The site on this PhzF family phenazine biosynthesis protein posed a mixed chemical problem: it offered strand backbone in need of hydrogen-bond partners, nonpolar side chains to be covered, and several basic residues. All structures and outcomes described here were computed, not measured in an assay.

Target sequence: MKIKIYQVDAFTDQLFGGNPAAICPLDKWLPDSLMQKIAAENNLAETAFFVPNSNNSKYEVRWFTPELEVDLCGHATLATAHIIFTEMSPLKEEIIFQTMQAGELTVTRRKEDGLYTINFPARPIAKSRFA

Starting binder, 88 residues: MKRYKYRITFDIPTGKTLEEAREEQKKKAEERVKKIQKETGADEIEIRADGIQVEFDPNFNPRKMRATETIIATKEGEEDEEIEIEIN

Backbone model:
């Protein structure tokens, strides 16, 4: 079995000094223990794995630190979208990621200047009733 | 039933974390609820925080953080009407 791994620096000119992420496109999900072992061996801030859904309209995504799976990782999401836009689907302007715990994330790429926009999920709905 | 649907967008100062941005969004929404209730006399106000958008340049630097939300104020006992208001 061959697994492609991309390494992407997501924040190259900030106080963060760049937080490299490993990005692993998959055809189908690997066992959790194997994904955790790969993330541990990569020893980067996060490793992202993603799988296209059944009709190729969205991607399922999961993120692992060297030690555990995390629910949401913004810089790894940006890096994943960058790989999809630049290496896999250069005509796409929008990617929708399905997450296990954080709902759907949308990343858009504006063709004219290359700006990325990530829409992070909202807090739960609140209601107030007045007498 | 009269319904006022507010669609609100505002900028969040650069340098805030996502958690700090969500807390600022919550505080501003709570203040808006008070103002909207006073202005409309609504019986019920629902807040839906639609999200926080972060714009990045091609070098992956955050350039702009912007909150969006929807507030629906409902006044019972009046003729059916929906009014849409945009606040930027």
């Amino acid at each position: 079995m061959k697994i492609k791994i991309y390494q992407v620096d997501a924040f190259t000119d900030q106080l963060f000094g760049g937080n490299p992420a490993a990005i692993c496109p998959l055809d189908k999900w690997l066992p959790d223990s194997l994904m955790q072992k790969i993330a541990a061996e990569n020893n980067l801030a996060e490793t992202a794995f993603f799988v296209p859904n059944s009709n190729n309209s969205k991607y399922e995504v999961r993120w692992f630190t060297p030690e555990l799976e995390v629910d949401l990782c913004g810089h790894a999401t940006l890096a994943t979208a960058h790989i999809i836009f630049t290496e896999m689907s250069p005509l796409k302007e929008e990617i929708i990621f399905q997450t296990m715990q954080a709902g759907e994330l949308t990343v858009t790429r504006r063709k004219e200047d290359g700006l990325y926009t990530i829409n992070f999920p909202a807090r739960p709905i609140a209601k107030s009733r007045f007498a | 039933m009269k319904r006022y649907k507010y669609r609100i967008t505002f900028d969040i100062p650069t340098g805030k974390t996502l958690e700090e941005a969500r807390e600022e969004q919550k505080k501003k929404a709570e203040e808006r609820v008070k103002k909207i209730q006073k202005e409309t006399g609504a019986d019920e106000i629902e807040i839906r925080a639609d999200g926080i958008q972060v714009e990045f340049d091609p070098n992956f630097n955050p350039r702009k953080m912007r909150a969006t939300e929807t507030i629906i104020a409902t006044k019972e006992g009046e003729e059916d009407e929906e009014i849409e208001i945009e606040i930027n």

In the starting model, the binder's second strand paired with the target backbone at Y116, I118, F120, A126, S128 and F130. Its first helix lay against target F120, R123 and F130, and its loop residue F60 met a largely nonpolar patch. Each variant was made from, and compared with, the best design so far, called the template.

The binder with E23N and F56L was predicted to be comparable to the template. Helix position 23 had no steady contact either way. On the strand, leucine kept the backbone bond to target Y116 and packing on L78 and Y116 but lost I118, while binder F60 lost target A10. An aromatic ring at 56 thus seemed dispensable.

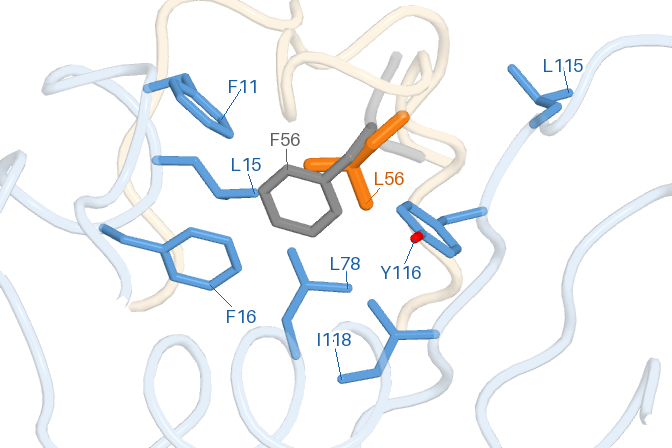
F56L near target L78, Y116 and I118, with the old side chain gray, the new one orange and target residues blue. The close-ups each come from a single predicted structure, whose polar contacts are dashed; a bond that most other predictions lack is treated as absent in the text.

For mutant A49L/F56L/P62L/E76A, predicted binding was diminished. No reliable pose emerged, leaving the cause open. Strand residue A49 had grazed target A122 and R123, loop residue P62 had no steady contact, and loop residue E76 had formed a salt bridge with target R129. Only F56L had already proved tolerable.

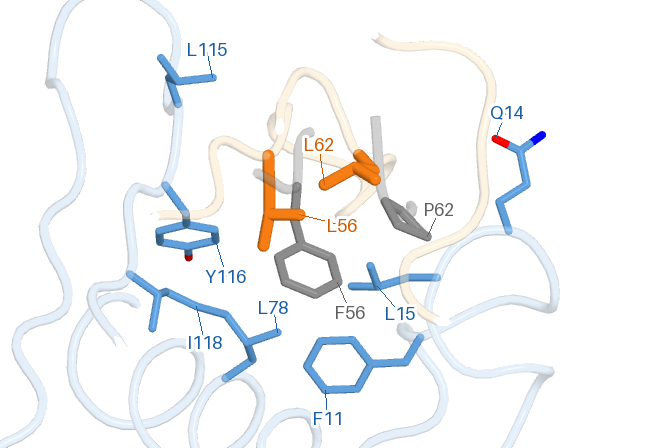
F56L and P62L, with target L78, Y116 and I118.

Strand replacements I47Y and Q53E, with loop replacements P58E and F60L, left predicted binding about as it was. Y47 kept the backbone bond to target A126, E53 still touched target T117, and E58 traded target G114 for slight contact with L115. L60 retained target L78 and Y116 but lost V8, A10, F11 and H82. A new hydrogen bond from binder N61 to the backbone of target T12 may have compensated.

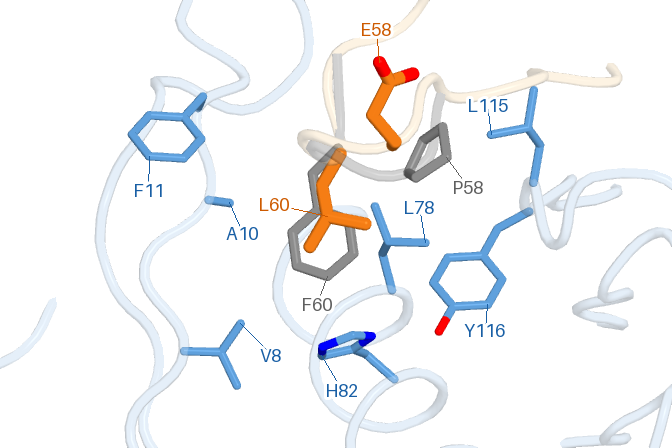
F60L and P58E, with target V8, A10, F11, L78, H82 and Y116.

The binder with V54I was modelled as a match for the template. The larger strand side chain reached target L15 while keeping F120 and the backbone bond to I118, so the extra methyl group apparently fitted without adding much.

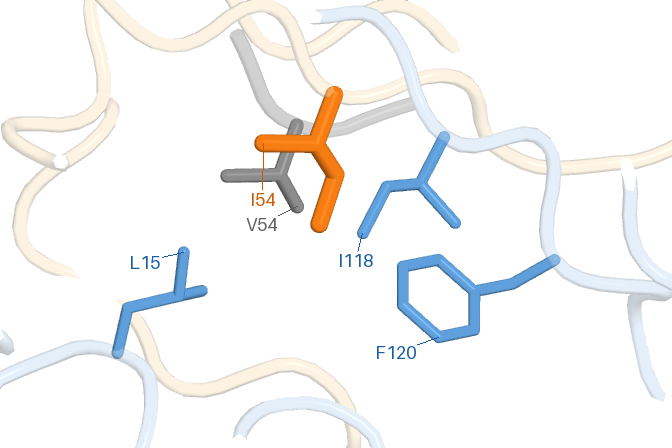
V54I beside target L15, I118 and F120.

In mutant E44M/N59S, predicted binding was preserved. Strand position 44 shifted from target K127 to R129, and loop position 59 lost a marginal contact with target A10. Binder E55 gained a salt bridge with target R110, while binder Q53 left target T117.

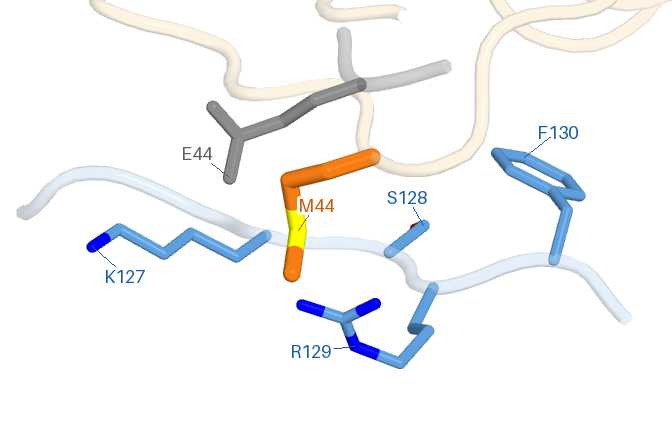
E44M beside target K127 and R129.

Strand replacements R48M and D50L made little difference to computed binding. M48 only brushed target I125, against which arginine had packed, but L50 gained a backbone bond to target A122. Packing elsewhere on target T117, R123 and I125 was reduced, so gains and losses may have cancelled.

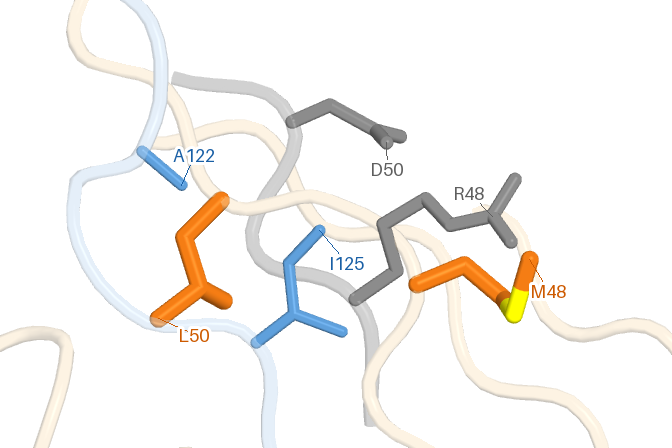
D50L and R48M near target A122 and I125.

The binder with F56Y and P58E was predicted to bind more strongly and became the template. Y56 kept target L78, I118 and the backbone bond to Y116, though it no longer packed on Y116. E58 left target G114 and grazed L115. With packing on target T117 and L115 also lost elsewhere, the contacts did not explain the gain.

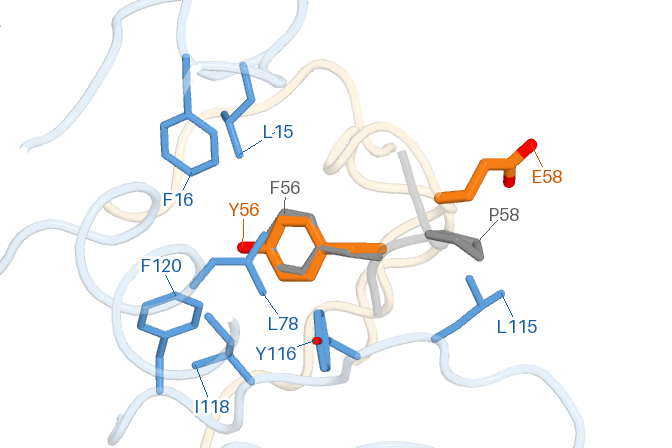
F56Y and P58E, with target L78, L115, Y116 and I118.

For mutant R22W/E44Y/E46M/Y56W, predicted binding was greatly diminished, and the pose was uncertain. Helix residue R22 had hydrogen-bonded to the backbone of target P121, E44 had formed a salt bridge with target K127, and E46 had packed on target I125 and K127. Lost polar partners or crowding by three bulkier aromatics could have been responsible.

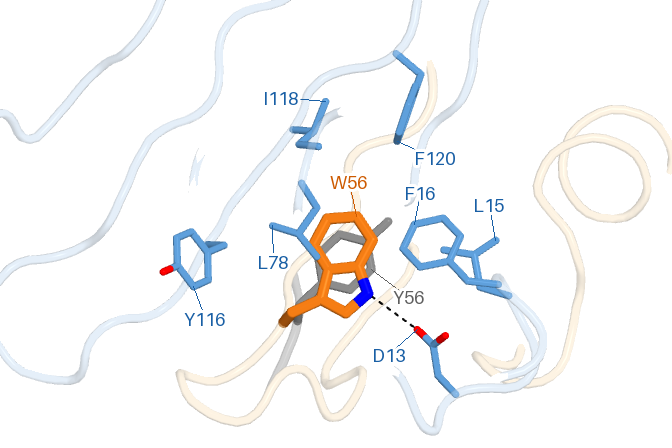
Y56W among target L78, Y116 and I118.

Helix replacements E23D and Q37R, with strand replacements I47T and E55I, weakened predicted binding. D23 grazed target R123, R37 still packed on target F130, T47 kept its backbone bond, and I55 added target L115 to T117. Binder L18 and Q53 also gained packing, so the contacts offered no clear reason for the decline.

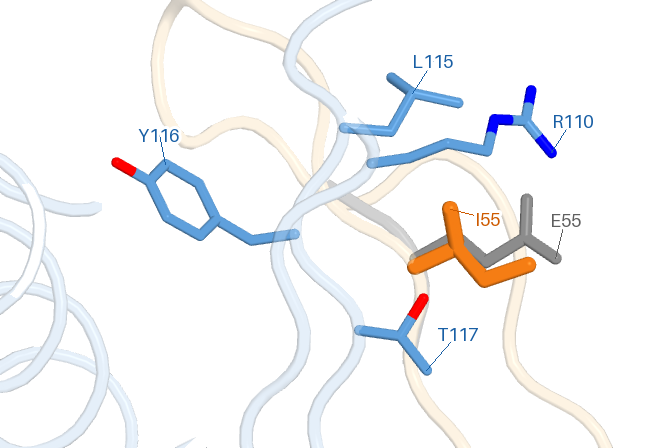
E55I near target R110, L115 and T117.

The binder with K34E, I47V, V54I and E76F was computed to be stronger and was carried forward. Helix position 34 had no steady contact before or after. V47 exchanged the backbone bond to target A126 for packing on I125, I54 kept valine's contacts, and F76 gave up the salt bridge to target R129. Binder E44 now packed on target R129, Q53 hydrogen-bonded to target N119, and E55 paired with target R110. These polar gains may have helped, but no single replacement could be credited.

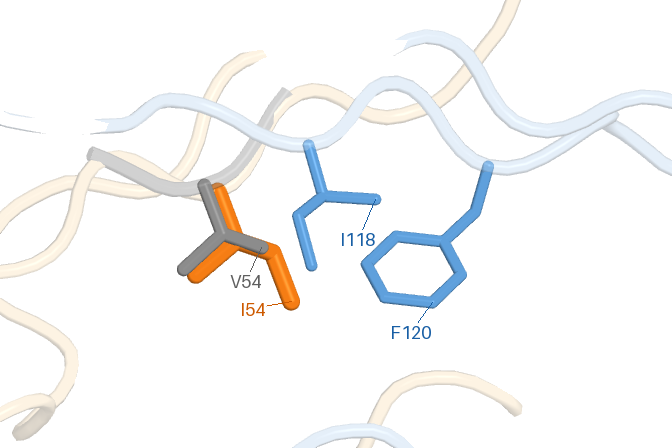
V54I beside target I118 and F120.

In mutant L18Y/R22M, predicted binding fell sharply. Both positions lay on the first helix. Y18 added target L72 to F120, while M22 still packed on target R123 but could not donate arginine's hydrogen bond to P121. The template's salt bridges from E19 and E23 to target R123 also disappeared. New backbone bonds from binder V47 and A49 evidently did not make up for these losses.

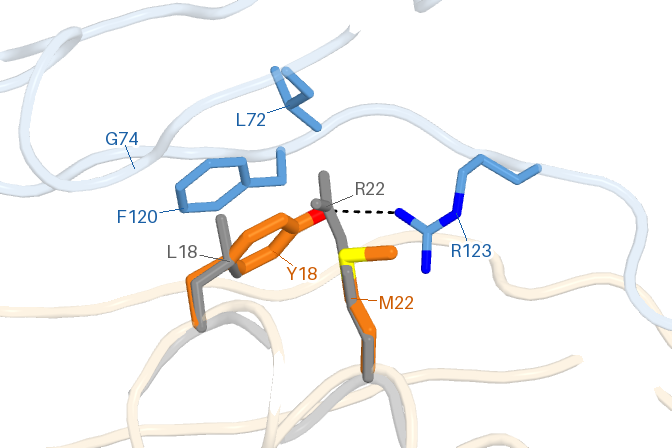
L18Y and R22M near target L72, F120 and R123, with the earlier binder overlaid on the new pose.

The helix replacement E19S greatly weakened predicted binding. Serine made no steady contact where glutamate had paired with target R123, and binder E23 lost its bridge to that arginine too, although V47 regained its backbone bond to target A126. As the only replacement, it suggested that E19 supported a network of charge pairs around target R123.

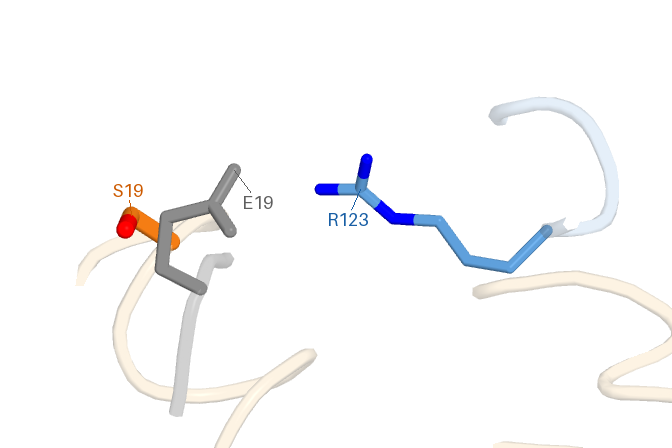
E19S and target R123.

The binder with A49N, I54K, D57P and F60L was predicted to be far weaker and had no dependable pose. A49 and loop residue D57 had made only light contacts, whereas I54 had packed on target F120, and F60 on target L78, H82 and Y116. Lysine at a nonpolar contact, or proline just beyond the paired strand, was a plausible cause; F60L had been tolerated earlier.

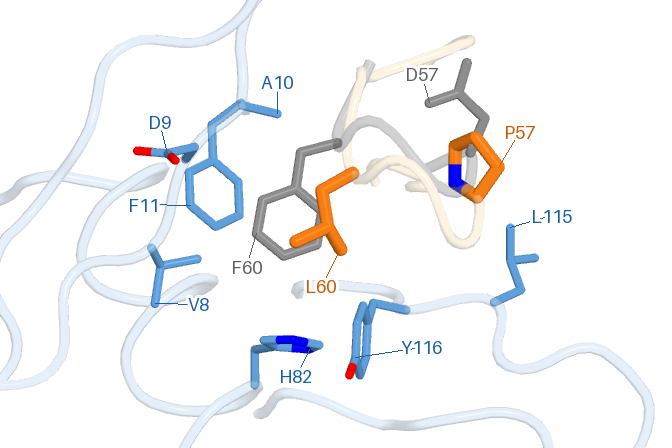
F60L and D57P near target F11, H82, L115 and Y116.

For mutant E19R/N59S, computed binding dropped steeply, and the binder could not be placed with confidence. N59 had packed on target T12, but serine there had been tolerated in an earlier template. Suspicion therefore fell on R19, which put a positive charge in place of a partner of target R123.

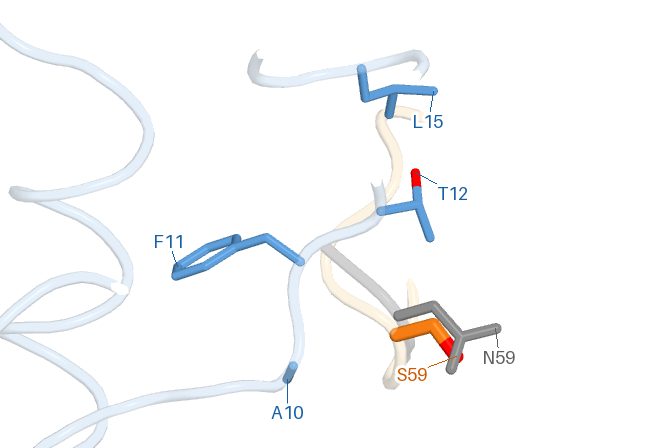
N59S near target A10, F11 and T12.

Helix replacement Q37K, strand replacements A49N and Q53R, and loop replacement N59D greatly weakened predicted binding. The pose was again unresolved. Q37 had packed on target F130, Q53 had hydrogen-bonded to target N119, and N59 had touched target T12. Added positive charge may have suited this basic surface poorly, though enlarging A49 was another candidate.

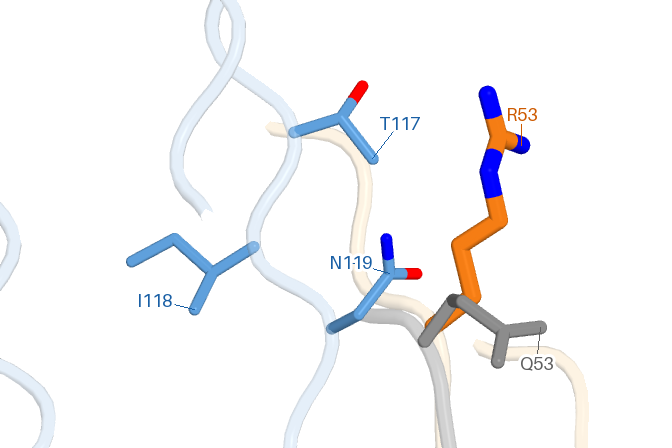
Q53R beside target T117, I118 and N119.

The binder with I71M was predicted to be stronger and became the template. Neither side chain at this third-strand position steadily touched the target. The contacts thus gave no explanation, although an effect on the binder's own packing was conceivable.

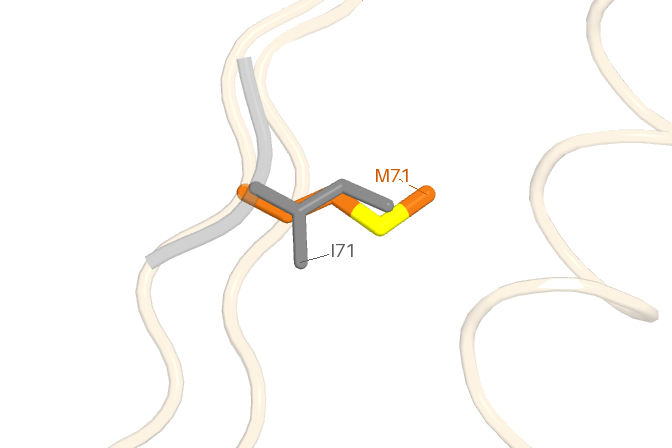
I71M, with no target residue close enough to be drawn.

In mutant A42E/E46H/V47L/F60N, predicted binding was much diminished, with no trustworthy pose. Loop residue A42 had grazed target F130, while E46 and V47 had packed on target K127 and I125, respectively. F60 had covered target A10, L78, H82 and Y116, a patch that a small polar asparagine would probably suit poorly, but its effect was not isolated.

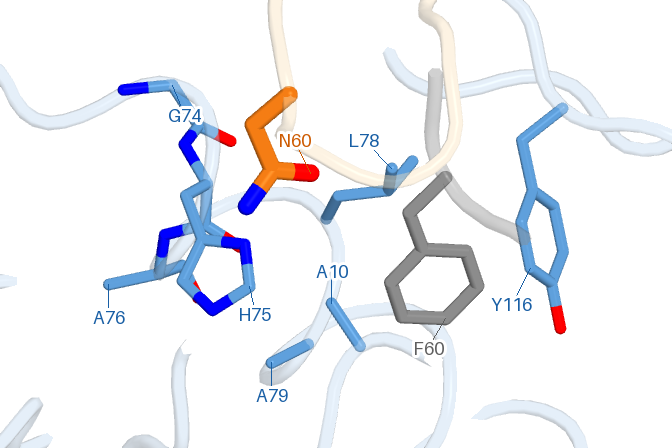
F60N near target A10, L78 and Y116, with the variant overlaid on the earlier design's pose.

Strand replacement E46Y and loop replacement N59M weakened predicted binding. M59 packed on target F11 as asparagine had, but Y46 only skimmed target K127, and binder K26 lost target I125. Looser packing there, or removal of an acid beside a lysine, may have been the cost.

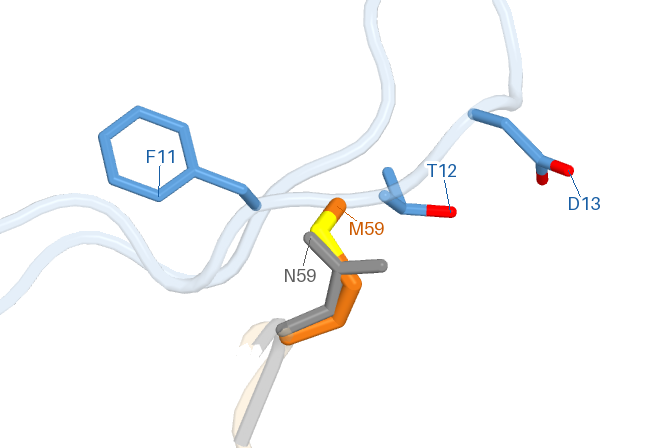
N59M near target F11, T12 and D13.

The best design overall was the I71M variant, which also carried K34E, I47V, V54I, F56Y, P58E and E76F. It had a confidently modelled interface and far better predicted binding than the start.

Final binder: MKRYKYRITFDIPTGKTLEEAREEQKKKAEERVEKIQKETGADEIEVRADGIQIEYDENFNPRKMRATETMIATKFGEEDEEIEIEIN

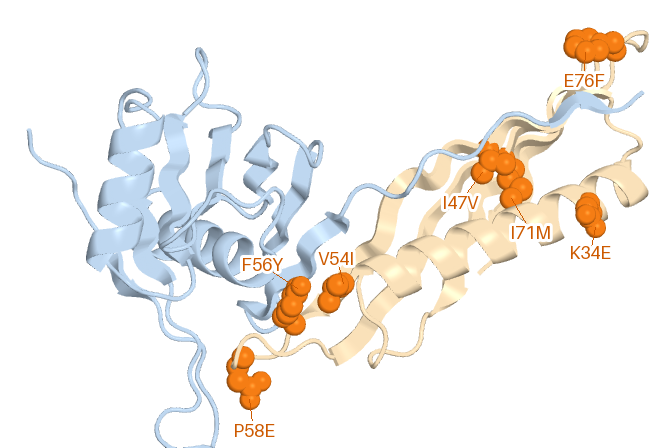
The final complex, with the target pale blue, the binder pale orange and side chains that differ from the start as orange spheres.

The predictions favored a binder strand pairing with the target backbone through positions 43, 45, 52, 54 and 56. They favored valine or isoleucine at 54 against target F120, tyrosine at 56 against target L78 and I118, and a hydrophobic residue at 60 against target L78 and Y116; leucine was tolerated at both 56 and 60. The clearest side-chain preference was glutamate at 19, which joined E23 at target R123. The best model also placed binder E44 at target K127 and R129, E55 at target R110, R22 at the backbone of target P121, and Q53 at target N119, and it benefited from methionine at 71, away from the interface.

Above all, the predictions argued against removing the acid at 19. Less certainly, because these replacements came in groups, they disfavored losing R22 or E46, enlarging A49, adding positive charge along the pairing strand, and putting polar side chains at 54 or 60.